User: How does an antibody grip a surface where acidic and basic side chains surround a loop of glycine and alanine, which offers little but backbone? The target is a Terriglobia hydrolase or acyltransferase of the alpha/beta superfamily.

Target: MIETLNGVQLYFEIHGTGDPLVLLHGFGGCSQDWAPLTADWAAHFQLIIPDMRGHGRSDILSQPFRHTDAAADISALLDRVGAGAFKGLGVSGGGNVLLHLATRQPERVKAMVLVSATSYFPAQARPIMRRYPESLSDQ

Starting antibody Fv: VH: QVQLQQSGAELVRPGASVTLSCKASGYTYNAYNIHWVKQTPVHGLEWIGTIFRGSGNAAYNQKFKGKAILTAGKSSSTAYMELRSLTSEDSAVYYCTGYENSPYYWGQGTLVTVSA VL: DVVMTQTPLSLPVSLGDQASISCRSSQSLLEGNTYLSVHWYLQKPGQSPNLLIYKTSNRASGVPDRFSGSGSGTDFTLKISRVEAEDLGVYFCSQKFMTKLTFGGGTKLEIK

Structure prediction before any mutation:
């Protein structure tokens, strides 16, 4: 499915009818990165799987990528698909997008898992990224 | 225990506006989606629209665009529906309903009577 | 636009009878690979709707086991194995697709 959100055409997939679970790929990835999990998890969740702006089948960017812009896209997508409260799973840059969304709409995020993936980071940034493991969202 | 408490019955004249309220309590995450539903004998249960408290945006049934305006208070667990330019067709019982994403819990209903 | 067609509109019964109520979605006209689920409600006279069954087959808390829900695709059924006086009222099905919430027309369960 494709929707225009915040002036950008975004591709996304919906699988299942359970409680909403948003799956955010890492930078350089796309919604297809979740394909190995989709069949099993769609039995338990309504999976909402976007290609973030500048990725996959979504519009290419004319401006540098910003996590806050992507978070606003996810908020608009959730409204468009009729999902209020949700659980999130984000890999690397997708995890940062979930954090930005949780900061802006904290009551909307029921739970999140942040995977500090094997994505490349400069050495001077690595200690900060290591301090936000996937278990940090346990609230 | 989740409760949705609606405002009291309204008796209003044609052409006026009225604002109905729905206060949620007992939610751990607050009522993020509050759905508003109209009930009449002729049409049964009709979805009017949904307020998404997280974003502050609303979605509307096309039939009710321009008739209903949905809002939510940022500092309270209260959702509001304004009905504009009332006619006898707007006489009905109005429900708020929700819990997270689905209409699992219903308010007690608010009777609106539009009478000359 | 999704339409929920509910049958019968009126279902007269004797106490102790079995009852069956059908709800059909026109969802197949809009989406090829989306799975549907429905919720069922009972509205007793003078009351708001109360949840009976959620996500097709799950009984809400406090709902007796004589109520069961089933279905898949676009066809869904609520069954009552032995009707009791407290079960009388109007039954509604509902479903949500994207932002749109749709209700069936209702089935009045009443004493013959």
């Amino acid at each position: 499915m494709i929707e225009t959100l915040n002036g950008v055409q975004l591709y996304f997939e919906i699988h299942g009818t359970g409680d909403p679970l948003v799956l955010l790929h890492g930078f350089g990835g796309c919604s297809q990165d979740w394909a190995p999990l989709t069949a099993d998890w769609a039995a338990h969740f309504q999976l909402i799987i976007p290609d973030m702006r500048g990725h996959g089948r979504s519009d290419i960017l004319s401006q540098p990528f910003r996590h806050t812009d992507a978070a606003a896209d996810i908020s608009a997508l959730l409204d468009r698909v009729g999902a209020g409260a949700f659980k999130g799973l984000g890999v690397s840059g997708g995890g940062n997008v979930l954090l930005h969304l949780a900061t802006r709409q904290p009551e909307r995020v029921k739970a999140m898992v942040l995977v500090s993936a094997t994505s490349y980071f400069p050495a001077q940034a690595r200690p900060i990224m290591r301090r936000y493991p996937e278990s940090l969202s346990d609230q | 225990q989740v409760q949705l408490q609606q405002s009291g019955a309204e008796l209003v004249r044609p052409g006026a506006s009225v604002t109905l309220s729905c206060k949620a309590s007992g939610y751990t995450y607050n009522a993020y989606n509050i759905h508003w539903v109209k009930q009449t004998p002729v049409h049964g249960l009709e979805w009017i629209g949904t307020i998404f408290r997280g974003s502050g945006n609303a979605a509307y049934n096309q039939k009710f665009k321009g008739k209903a305006i949905l809002t939510a208070g940022k500092s309270s667990s209260t959702a509001y529906m304004e009905l504009r330019s009332l006619t006898s067709e707007d006489s009905a019982v109005y429900y708020c309903t929700g819990y997270e994403n689905s209409p699992y819990y219903w308010g007690q209903g608010t009777l609106v009577t539009v009478s000359a | 636009d999704v339409v929920m067609t509910q049958t019968p509109l009126s279902l007269p019964v004797s106490l102790g009878d079995q009852a069956s109520i059908s709800c059909r979605s026109s969802q197949s006209l809009l989406e090829g690979n989306t799975y549907l689920s429905v919720h069922w409600y009972l509205q007793k006279p003078g009351q708001s709707p109360n949840l009976l069954i959620y996500k097709t087959s799950n009984r809400a808390s406090g709902v007796p086991d004589r109520f069961s829900g089933s279905g898949s695709g676009t066809d869904f059924t609520l069954k009552i194995s032995r009707v009791e006086a407290e079960d009388l009222g109007v039954y509604f099905c509902s479903q949500k697709f994207m932002t749109k919430l749709t209700f069936g027309g209702g089935t009045k369960l009443e004493i013959k």

Model: It has to reconcile charge, shape and hydrogen bonding. All structures and binding outcomes here are computed, not measured. Numbering is sequential along each chain; antibody residues carry VH or VL, and the others are the target's. Each round is compared with the baseline, the best design so far.

User: The first round combines VH Asn33Phe and VH Gly54Asp. VH Asn33 grazes Gly82, Ala83 and Gly84, while VH Gly54 skims Gln105 and Arg108. Is the pair predicted to be neutral?

Model: No, it's predicted to be detrimental. No reliable pose emerges. A phenyl ring may crowd the loop, but either substitution could be responsible.

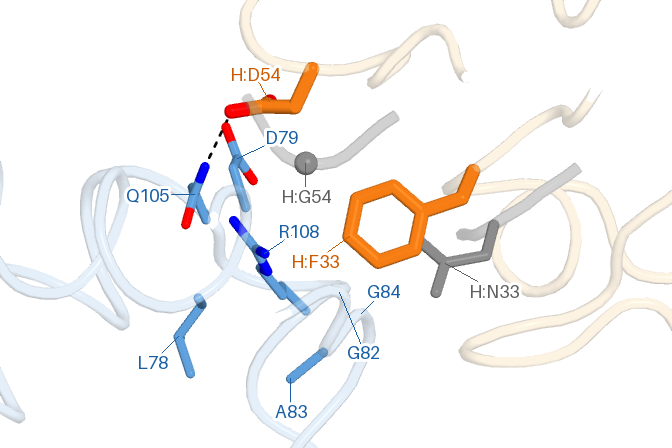
VH Asn33Phe and VH Gly54Asp near Gly82 and Arg108, with old side chains gray, new ones orange and target residues blue. Here and below, any dashes link polar atoms that lie close in one sampled model; the discussion ignores those that don't recur across predictions.

User: Does modelled binding improve with VH Gly54Glu, at that same glycine, plus VL Ser37Lys, where serine brushes Thr17?

Model: No, modelled binding declines, and the pose is uncertain. An acid near Arg108 looks attractive, but neither pair containing one helps.

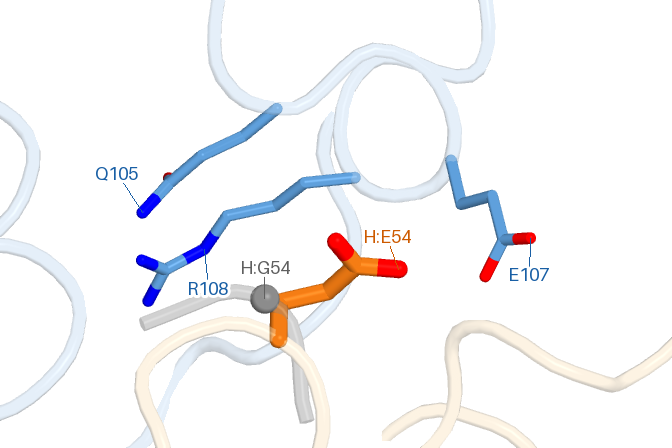
VH Gly54Glu near Gln105, Glu107 and Arg108.

User: VH Phe52 rests against Asp79, Gly82 and Ala83, and VL Leu36 just reaches Thr17. What's the predicted outcome of VH Phe52Tyr with VL Leu36Arg?

Model: A reduction in predicted binding. Both add polarity, but without a dependable structure the cause stays open.

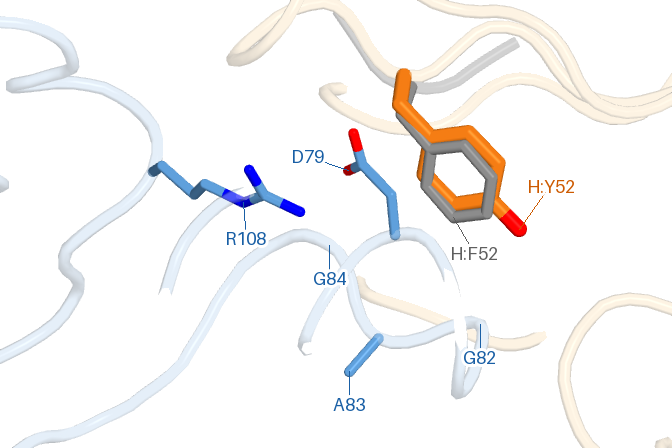
VH Phe52Tyr beside Asp79, Gly82 and Ala83.

User: VH Ser55 hydrogen-bonds to Asp79. Is VH Ser55Thr expected to bind more strongly?

Model: No, it's expected to be weaker, and its placement is unresolved. Threonine keeps the hydroxyl, so its extra methyl may crowd the site or misalign that bond.

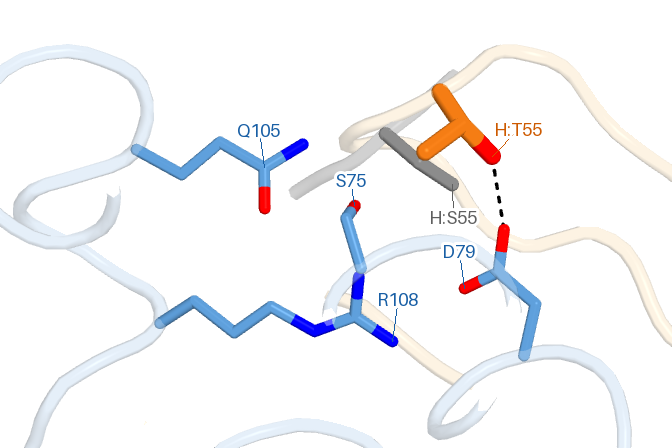
VH Ser55Thr near Ser75 and Asp79.

User: VH Tyr29 lies against Lys110, and VH Gly54 still skims Gln105 and Arg108. How does VH Tyr29Arg with VH Gly54Ala rank?

Model: Above the baseline in predicted binding, so both carry forward. VH Arg29 hydrogen-bonds to the backbone of Pro106 and Glu107, and VH Ala54 nestles against Arg108. Arginine's long reach suits exposed carbonyls, and a methyl may fill a small gap, though their contributions can't be separated.

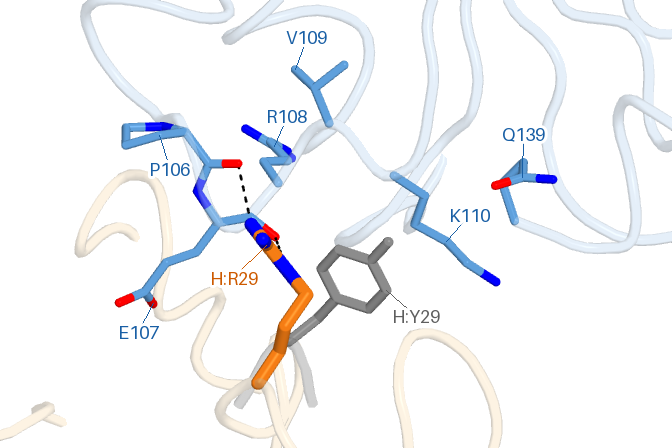
VH Tyr29Arg beside Pro106, Glu107 and Lys110.

User: VH Tyr99 has no lasting target contact, and VL Glu31 grazes Ile14. With VH Tyr99Lys and VL Glu31Pro, would predicted binding get stronger?

Model: Yes, it's predicted to strengthen, and both join the baseline. VL Pro31 meets Met1, while VH Lys99 makes no steady contact. Elsewhere, VH Phe52 leaves Gly82, VH Asn57 loses its hydrogen bond to Asp79, and VH Glu100 its salt bridge with Lys110. The new nonpolar contact may help, but the contacts don't fully explain the gain.

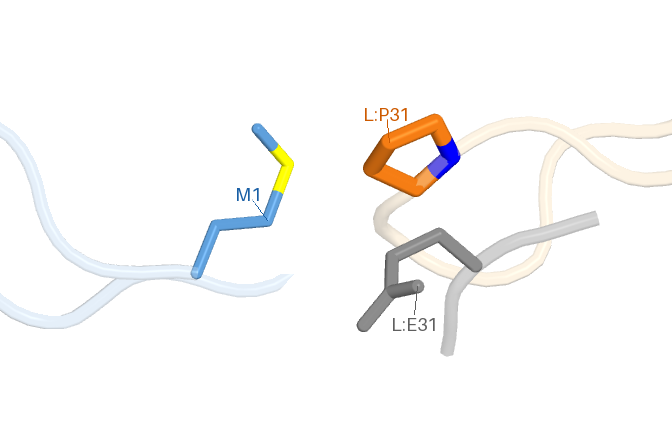
VL Glu31Pro beside Met1.

User: In this baseline VH Asn30 leans on Glu107, and VH Phe52 on Asp79. Is VH Asn30Asp with VH Phe52Tyr neutral in the model?

Model: No, it's predicted to be highly detrimental. VH Tyr52 touches Asp79 and Gly82, but VH Asp30 merely grazes Lys110, perhaps repelled by Glu107. VH Ala31 loses Ala85 and Arg108, and VL Met98 loses Met1. The VH Asn57 and VH Glu100 bonds return, evidently without compensating.

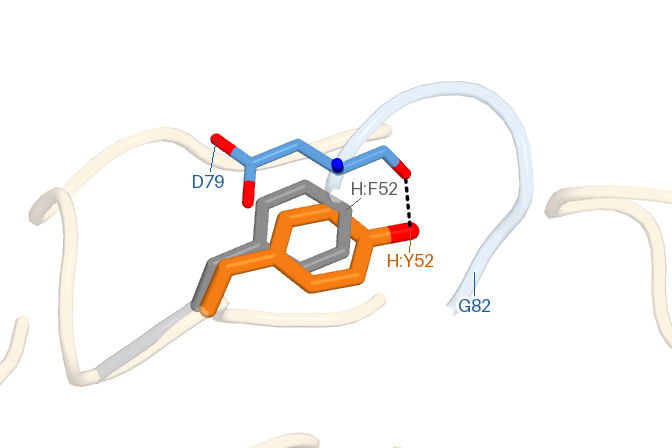
VH Phe52Tyr beside Asp79 and Gly82.

User: VH Arg29 now lies along Lys110, and VL Thr99 hydrogen-bonds to the Arg80 backbone, partly through its own backbone. Does VH Arg29Tyr with VL Thr99Pro improve predicted binding?

Model: No, predicted binding declines sharply, with no trustworthy pose. Proline lacks a backbone NH and constrains the loop, which could disrupt the pairing with Arg80, although the arginine is gone too.

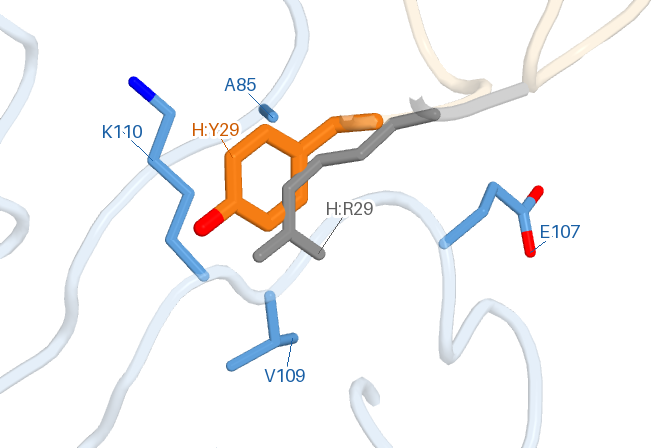
VH Arg29Tyr near Glu107 and Lys110.

User: VH Ala31 fits against Ala85, Glu107 and Arg108. What's the computed outcome of VH Ala31Tyr plus VL Thr99Asp, replacing that threonine bonded to Arg80?

Model: A large reduction in computed binding. VH Tyr31 touches Gly84 and Glu107 and hydrogen-bonds to Arg108. VL Asp99 keeps the backbone pairing and adds a salt bridge to Arg80. However, VH Asn33 loses its bond to the Gly82 backbone, so the new contacts may come at the expense of fit along the loop.

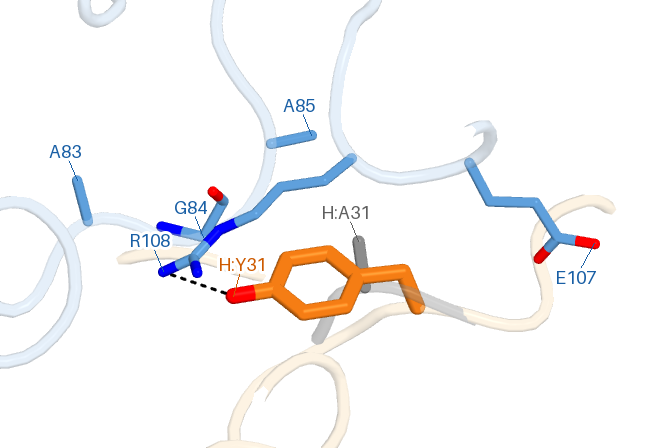
VH Ala31Tyr near Gly84, Glu107 and Arg108.

User: Is VH Phe52Val with VL Thr99Ala predicted to bind more strongly, given the old residues' contacts with Asp79 and Arg80 respectively?

Model: No, the prediction is much weaker. VH Val52 only brushes Asp79 and its surroundings, VL Ala99 loses the Arg80 hydrogen bonds, and VL Lys96 lets go of the Gly82 backbone. Both replacements may be too small, despite polar contacts gained elsewhere.

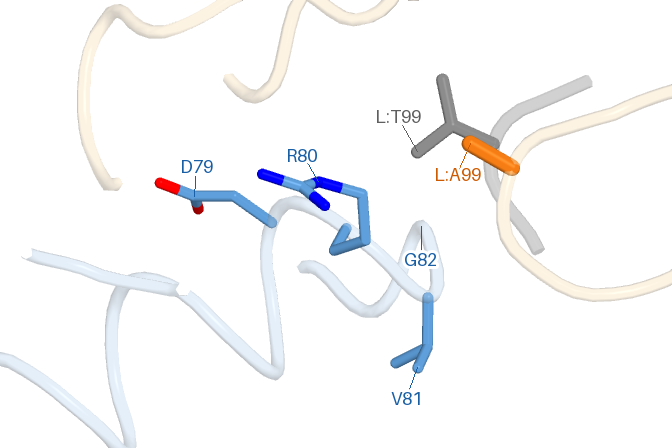
VL Thr99Ala near Arg80, Val81 and Gly82.

User: VH Ala54 sits on Arg108, and VL Thr34 skims Gly16 and Thr17. Where does VH Ala54Val with VL Thr34Val rank?

Model: Below the baseline in predicted binding. VH Val54 reaches Gln105 and Glu107 as well as Arg108, and VL Val34 meets Gly16. VH Ala31 gains a backbone bond with Ala85, but VL Lys96 again loses Gly82. Added bulk may shift the antibody.

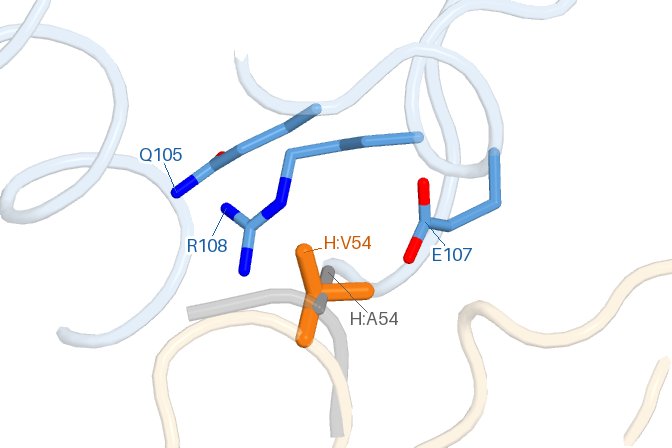
VH Ala54Val beside Gln105, Glu107 and Arg108.

User: If the antibody carried only VH Phe52Ser, replacing the ring on Asp79, would modelled binding strengthen?

Model: No, it would weaken greatly in the model, leaving the pose in doubt. This isolates the position and suggests that the ring supplies packing a small hydroxyl cannot replace.

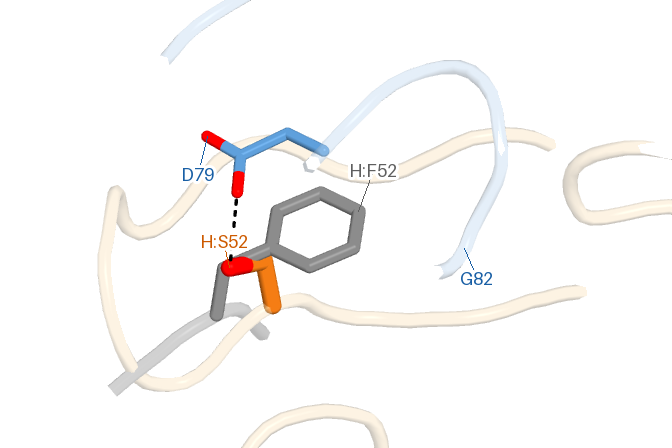
VH Phe52Ser near Asp79 and Gly82.

User: VH Arg29 contacts Lys110, and VH Ala54 contacts Arg108. Is VH Arg29Gly with VH Ala54Ile predicted to be neutral?

Model: No, it's predicted to be severely detrimental, and no clear binding mode appears. Glycine gives up arginine's reach, while isoleucine may overfill alanine's space. Either could account for it.

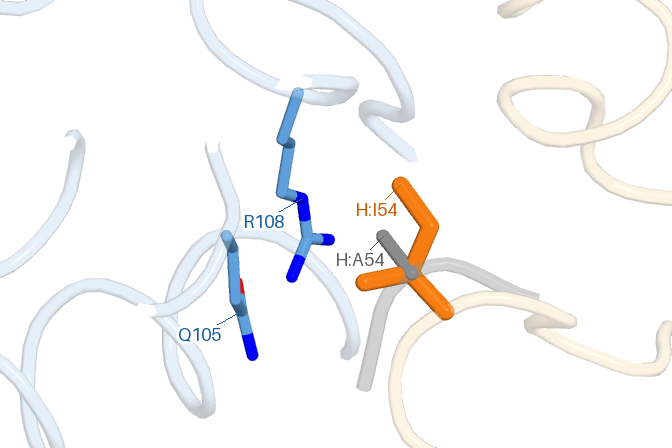
VH Ala54Ile near Gln105 and Arg108.

User: VL Met98 spans Met1, Phe12, Arg80 and Val81. Does predicted binding improve with VL Met98Leu plus VH Arg29Tyr, at the Lys110 contact?

Model: No, predicted binding declines. VH Tyr29 touches Ala85 and Lys110, and VL Leu98 retains only Arg80 and Val81. VH Asn30 also loses Glu107, and VL Lys96 its bond to Gly82. Branched leucine may lack methionine's reach, though the tyrosine could share the blame.

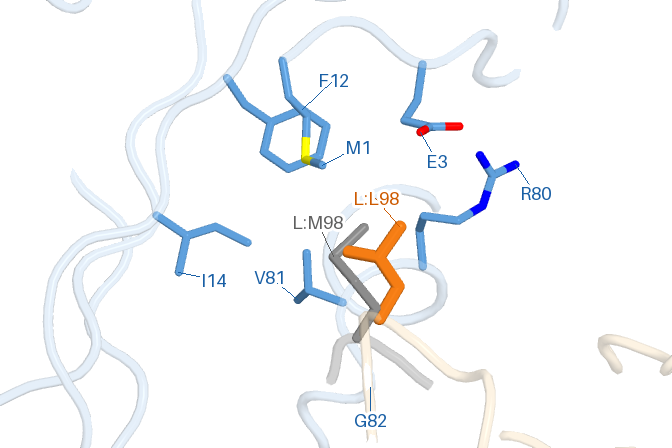
VL Met98Leu near Met1, Phe12, Arg80 and Val81.

User: VL Lys55 lightly touches Thr17 and Gly18. What's the expected outcome of VL Lys55Leu?

Model: A reduction in expected binding. Leucine makes no persistent contact. The lysine forms a salt bridge with Asp19 in the starting design, so its charge may still help, though such light contacts don't establish that.

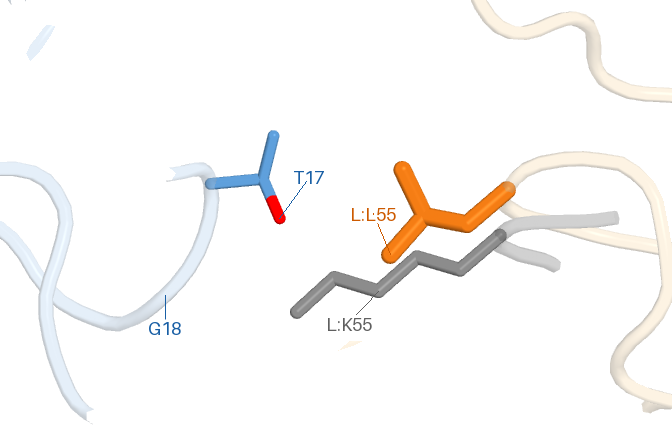
VL Lys55Leu near Thr17 and Gly18.

User: VL Thr99 holds the Arg80 backbone. Is VL Thr99Asn predicted to be a stronger binder?

Model: Yes, it's predicted to be stronger and becomes the baseline. VL Asn99 keeps the backbone pairing, packs against Arg80 and adds a hydrogen bond to the Asp79 backbone. Its amide can donate to a carbonyl, which the side chains of aspartate, alanine and proline cannot, and may be better placed than threonine's hydroxyl.

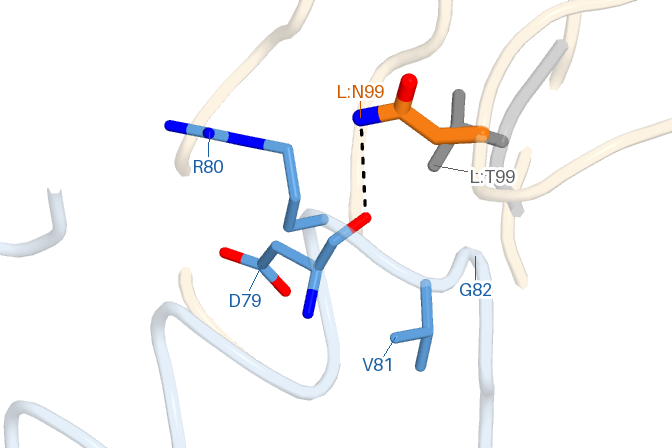
VL Thr99Asn beside Asp79 and Arg80.

User: Which design is best overall, and what does this target want?

Model: The best carries VH Tyr29Arg, VH Gly54Ala, VH Tyr99Lys, VL Glu31Pro and VL Thr99Asn. It is predicted to bind far better than the start, with a confidently modelled interface.

Final design: VH: QVQLQQSGAELVRPGASVTLSCKASGYTRNAYNIHWVKQTPVHGLEWIGTIFRASGNAAYNQKFKGKAILTAGKSSSTAYMELRSLTSEDSAVYYCTGKENSPYYWGQGTLVTVSA VL: DVVMTQTPLSLPVSLGDQASISCRSSQSLLPGNTYLSVHWYLQKPGQSPNLLIYKTSNRASGVPDRFSGSGSGTDFTLKISRVEAEDLGVYFCSQKFMNKLTFGGGTKLEIK

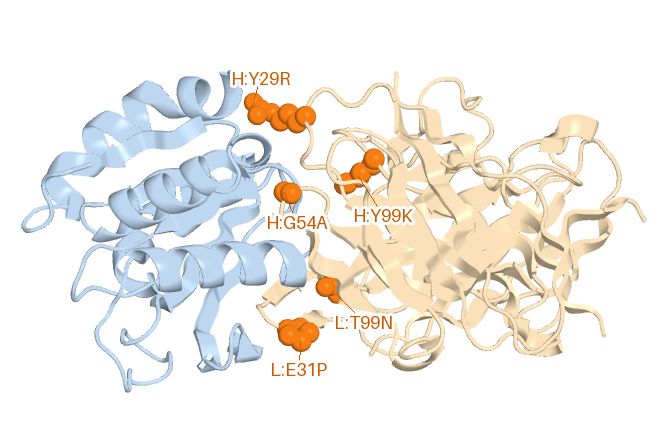
The whole final complex, with target pale blue, antibody pale orange and side chains that differ from the start as orange spheres.

The predictions favor hydrogen-bond donors facing exposed target backbone: VL Asn99 at Asp79 and Arg80, VH Asn33 and VL Lys96 at Gly82, and VH Arg29 at Glu107, with neutral VH Asn30 alongside. At Asp79 they favor the ring of VH Phe52 and the small hydroxyl of VH Ser55. Small alanines at VH 31 and 54 suit Arg108, while flexible VL Met98 covers the patch around Met1, Phe12 and Val81, with VL Pro31 also on Met1.

Single substitutions argue against serine at VH 52, threonine at VH 55 and leucine at VL 55. Paired ones argue more tentatively against bulk or acids near Arg108 and Glu107, and against disturbing the bonds to the Gly82 backbone, even in exchange for extra contacts.